The target was a protein kinase domain-containing protein from Emiliania huxleyi.

Target sequence: LTGMTGSLRYMAPEVALSQPYNHKAEVFSFTSLLYHMLSRRKPFEFMTPSVFLREACRGGNRPPLGKAWPAQLRGLVAAGWSAELAERPEFEAVVRALEAMPRE

Starting minibinder sequence: MDIFEAMEKLAESVKDPREVLYVLRLFAKMFLILRRKAKKDGGDKEEVEEAARRLGRILMRMVERYTDESSEEERKRQ

All structures and binding outcomes described here were computed from models of the complex, not measured.

The first variant, R35T+A52V+V63Q, was less likely to bind than the starting design, by the model. On the binder's second helix, T35 still touched target H23 but lacked the arginine's hydrogen bond. On the third helix, V52 only grazed target E26, while Q63 added hydrogen bonds to target H36 and the backbone of L33. Binder L21 and L59 lost contact with target M37 and F30, respectively. The new polar bonds may not have repaid these losses, though no single substitution could be blamed.

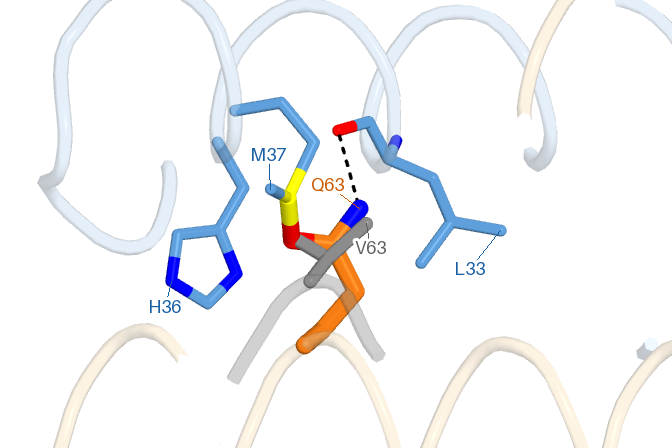
Binder V63Q beside target L33, H36 and M37, with the old side chain in gray, the new one in orange and target residues in blue. Each close-up shows one of several predicted models, with close polar atoms joined by dashes; some don't hold up in repeat predictions, and the text doesn't count them.

R18Q+L24I+F31A made predicted binding far less likely, and the model could not place the binder reliably. All three sites lay on the second helix, where R18 had touched target E104, L24 had rested against target F30 and M37, and F31 had met target M4, F30 and F91. Removing the aromatic ring or changing the leucine's shape could each have spoiled the hydrophobic fit.

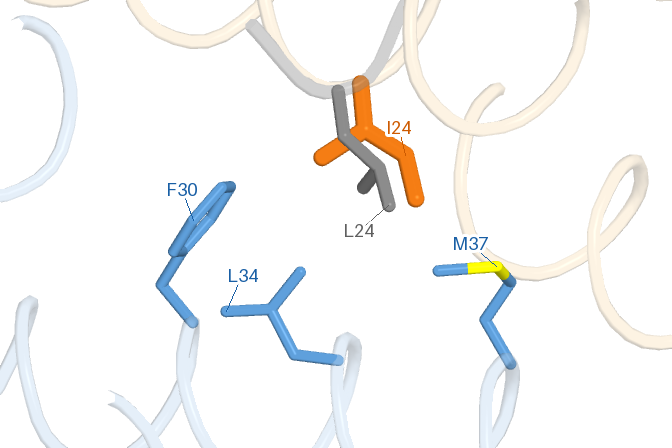
Binder L24I with target F30, L34 and M37.

L24N alone was also far less likely to bind than the starting design, by the model. No dependable complex emerged. Asparagine is close to leucine in size, but its polar amide was probably a poor partner for target F30 and M37.

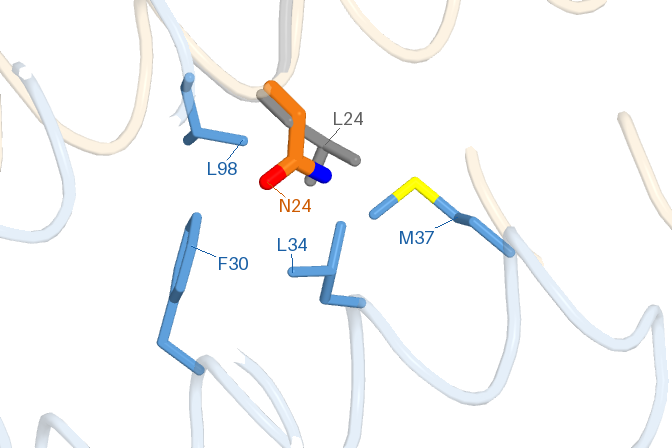
Binder L24N with target F30, L34, M37 and L98.

With L24K, the modelled likelihood of binding again fell sharply, and the binding geometry was uncertain. Lysine offered more reach than leucine, but presumably at the cost of burying a charge near target F30 and M37.

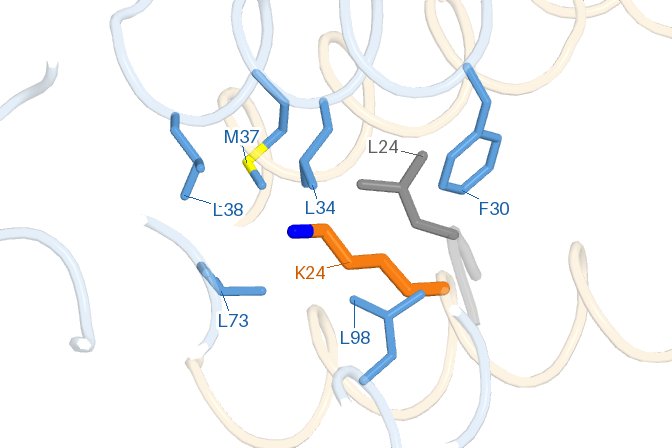
Binder L24K, overlaid on the earlier design's pose, with target F30, L34, M37, L38, L73 and L98.

L24M was more likely to bind, by the model, and became the running best. Methionine kept the leucine's contacts with target F30 and M37 and extended to L33 and L34, although binder L21 lost its contact with target M37. A flexible, unbranched, nonpolar side chain apparently filled this patch more completely, without the polarity of asparagine or lysine.

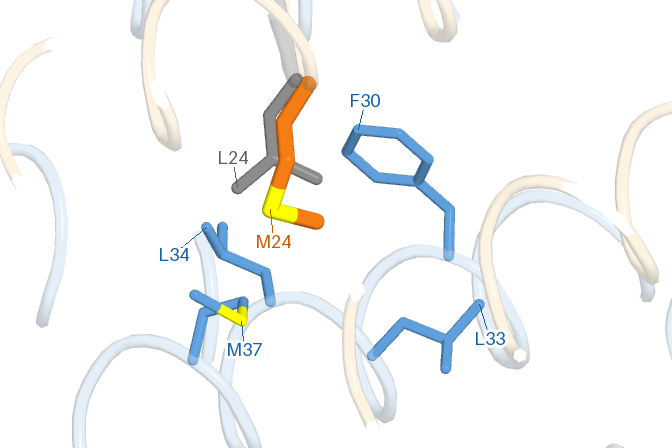
Binder L24M with target F30, L33, L34 and M37.

Adding A28R+L32I+R35Y to the running best left the binder far less likely to bind in the model, with no trustworthy placement. These sites lined one face of the second helix: A28 had sat against target F30, L32 against target F91 and E92, and R35 against target H23. A long, charged arginine in the alanine's small space was a plausible cause, but it was not tested alone.

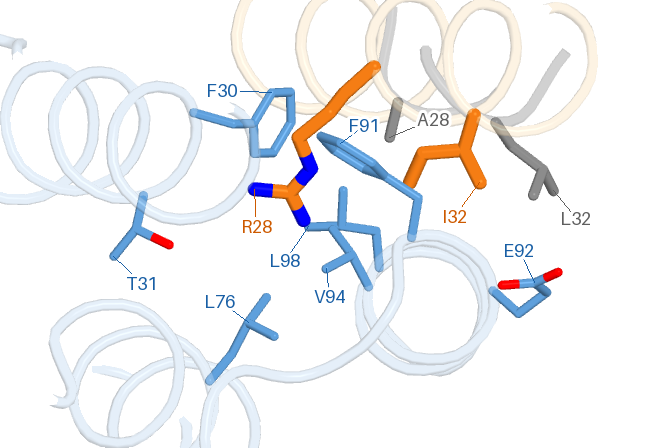
Binder A28R and L32I, overlaid on the earlier design's pose, with target F30, T31, L76, F91, E92, V94 and L98.

F31W+R35K+A52Q was about as likely to bind as the running best, by the model, and was not kept. W31 retained target M4 and F91, gave up F30, reached L1 and hydrogen-bonded to E26. K35 exchanged target H23 for a salt bridge with E26, and Q52 found no lasting partner. Among other shifts, the salt bridge from binder R36 to target E92 disappeared, so gains and losses may have cancelled.

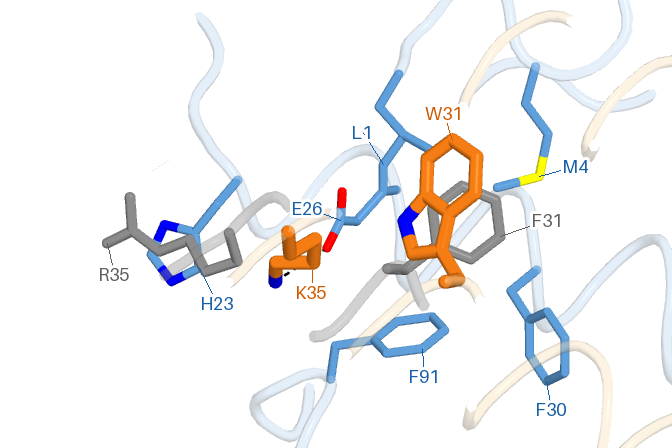
Binder F31W and R35K with target L1, M4, H23, E26, F30 and F91.

The model rated V14A+Y22D+S70Q more likely to bind, and all three substitutions were carried forward. On the third helix, Q70 kept the serine's hydrogen bond to target R40 and also lay against that residue, perhaps thanks to its greater length. Loop position 14 had no persistent target contact before or after, and D22 lost the tyrosine's contact with target R103. Binder L21 gained target L73, and binder A28 gained target F91. The benefit could not be assigned to one substitution.

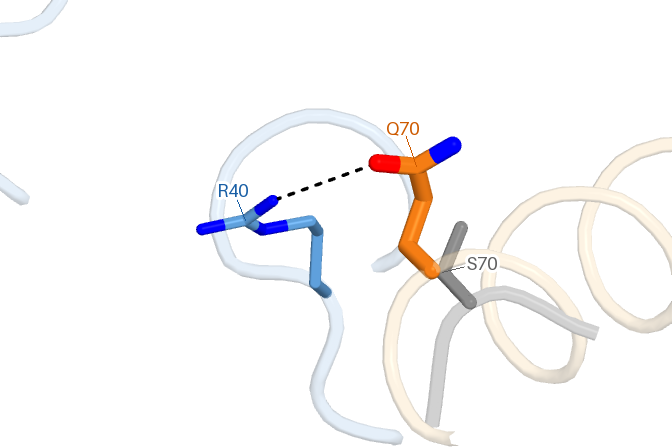
Binder S70Q with target R40.

M24L+R35N+G56E lowered the predicted likelihood of binding relative to this new running best. Returning to leucine gave up target L33 and L34, consistent with the earlier advantage of methionine. N35 stayed beside target H23 without a hydrogen bond, and E56, on the third helix, only brushed target E26, S29 and L33. Placing one glutamate near another may have added to the cost.

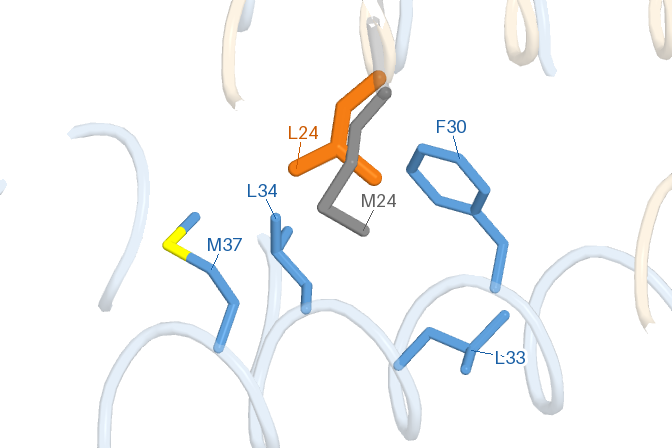
Binder M24L with target F30, L33, L34 and M37.

For P17R+E64R+E74I, the modelled chance of binding was essentially unchanged, and the running best stood. R17, early in the second helix, reached target P70. On the third helix, R64 made only glancing contact with target H36, and I74 replaced a salt bridge to target R40 with simple side-chain contact. Binder Q70 also lost its hydrogen bond to target R40, while binder D22 paired with target R103, possibly compensating.

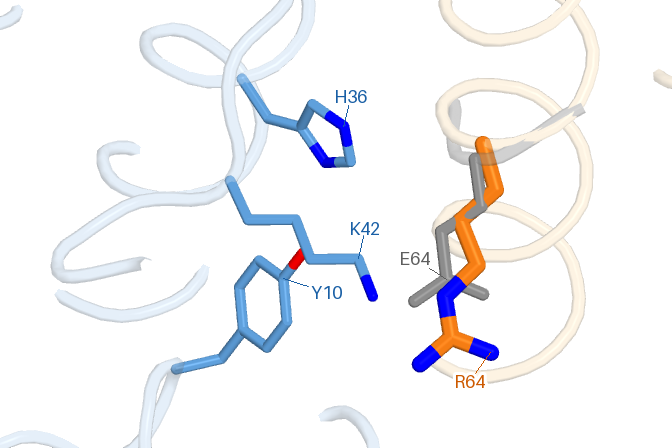
Binder E64R with target Y10, H36 and K42.

R18D+E49D+E64Y was neither more nor less likely to bind, by the model, and was set aside. Where glutamate had been marginal, Y64 settled against target Y10, H36 and K42 and hydrogen-bonded to Y10. However, D18 lost the arginine's contact with target R103, and D49 lost faint contacts with target L1 and Y21. Binder D22 again paired with target R103. The tyrosine's richer contacts brought no net gain in this combination.

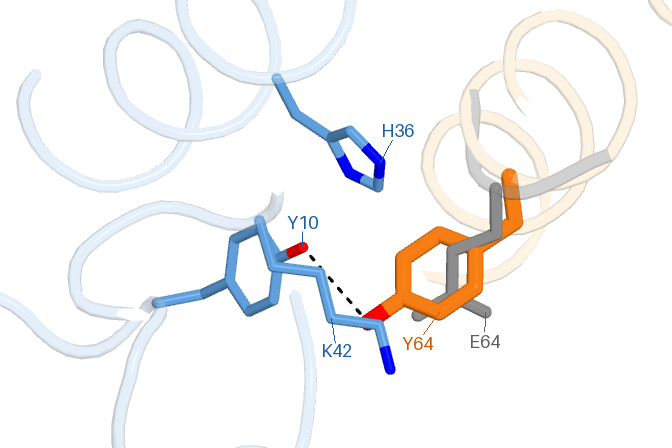
Binder E64Y with target Y10, H36 and K42.

R25I on its own was less likely to bind than the running best, by the model. Isoleucine touched target L98 and E99 just as arginine had, but it removed a positive charge beside the acidic E99. Binder L21 lost target L73 and binder F31 lost target F30, suggesting a shift of the second helix that new salt bridges from binder R35 to target E90 and E92 did not offset.

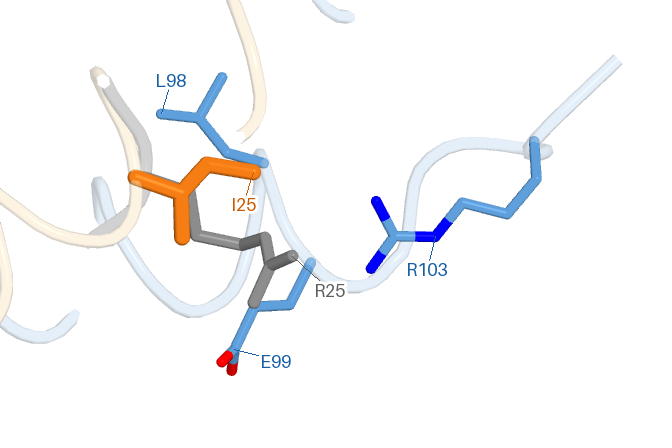
Binder R25I with target L98, E99 and R103.

A28N made binding far less likely in the prediction, which yielded no reliable arrangement of the two chains. The alanine's methyl group had fitted against target F30 and F91. A larger, polar side chain was probably hard to accommodate against these aromatic rings.

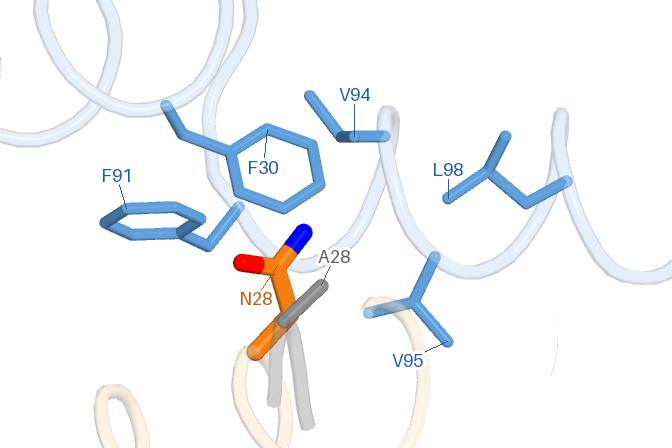
Binder A28N with target F30, F91, V94, V95 and L98.

P17K+R18N+T67V was more likely to bind, by the model, and became the running best. On the third helix, V67 stayed against target H36 and R40 but lacked the threonine's hydrogen bond to H36, suggesting that a nonpolar group of similar shape sufficed. K17 lightly touched target M37, L38 and P70, and N18 withdrew to the fringe of target R103. Binder V20 and M24 lost target M37. Binder D22 formed a salt bridge with target R103, but this had also appeared in variants that did not improve, so the contacts did not clearly explain the gain.

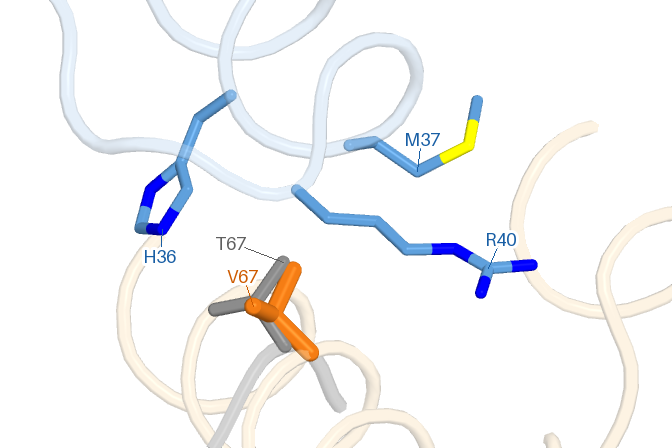
Binder T67V with target H36, M37 and R40.

R57E left the predicted likelihood of binding about where it was and was not adopted. This third-helix arginine had only skimmed target M4 and T5, and the glutamate similarly skimmed target G3. Although binder F31 lost target M4 and binder M60 lost target T5, the position seemed peripheral enough to tolerate charge reversal.

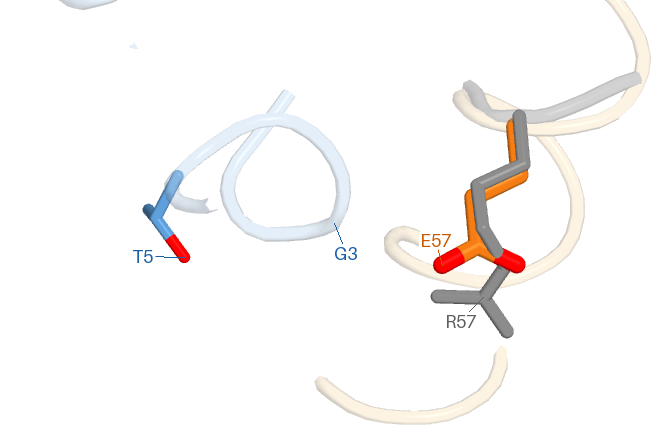
Binder R57E with target G3 and T5.

By the model, A28N+A52K+E74D was less likely to bind than the running best. This time N28 was placed against target F30 and F91, but nearby binder F31 lost its contacts with target M4, F30 and F91, suggesting that the asparagine had displaced it. K52 formed a salt bridge with target E26, and D74 preserved the one with target R40. These pairs, or the changed background, may have softened the harm seen with A28N alone.

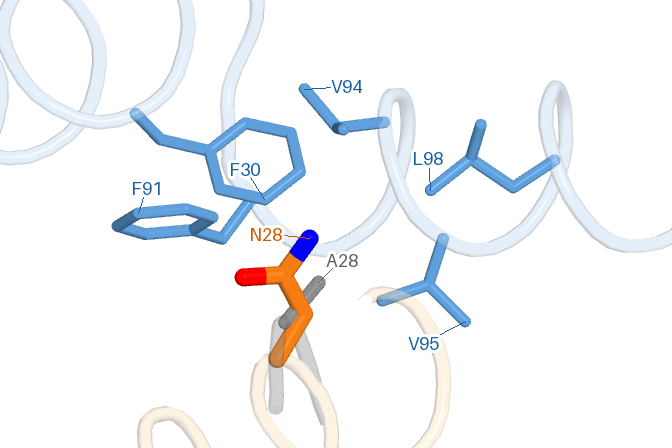
Binder A28N with target F30, F91, V94, V95 and L98.

The best design overall carried V14A+P17K+R18N+Y22D+L24M+T67V+S70Q. By the model, it was far more likely to bind than the starting design, and its interface was predicted with confidence.

Final sequence: MDIFEAMEKLAESAKDKNEVLDVMRLFAKMFLILRRKAKKDGGDKEEVEEAARRLGRILMRMVERYVDEQSEEERKRQ

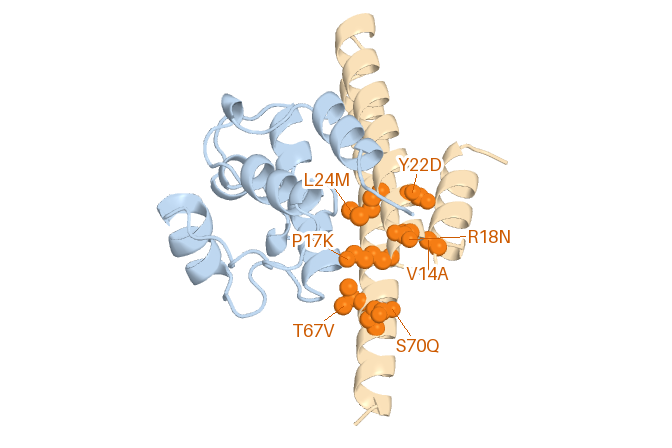
The whole final complex, with the target in pale blue, the binder in pale orange and side chains that differ from the start as orange spheres.

Overall, the predictions favored a nonpolar center on the binder's second helix: a flexible methionine at 24 against target F30, L33 and L34, a small alanine at 28 against target F30 and F91, and an aromatic residue at 31 against target M4 and F91. On the third helix, binder L59, M60, V63, Y66 and V67 extended this surface over target L33, H36 and M37. Around it, the favored design set binder R25 beside target L98 and E99 and hydrogen-bonded binder R35 and Q70 to target H23 and R40, respectively. Its salt bridges joined binder D22, K29, R36 and E74 to target R103, E99, E92 and R40, in that order, though their separate contributions were not established. The predictions argued against polar or charged residues at binder position 24, larger polar residues at 28 and isoleucine at 25, and they did not reward extra polar contacts that came at the expense of the hydrophobic center.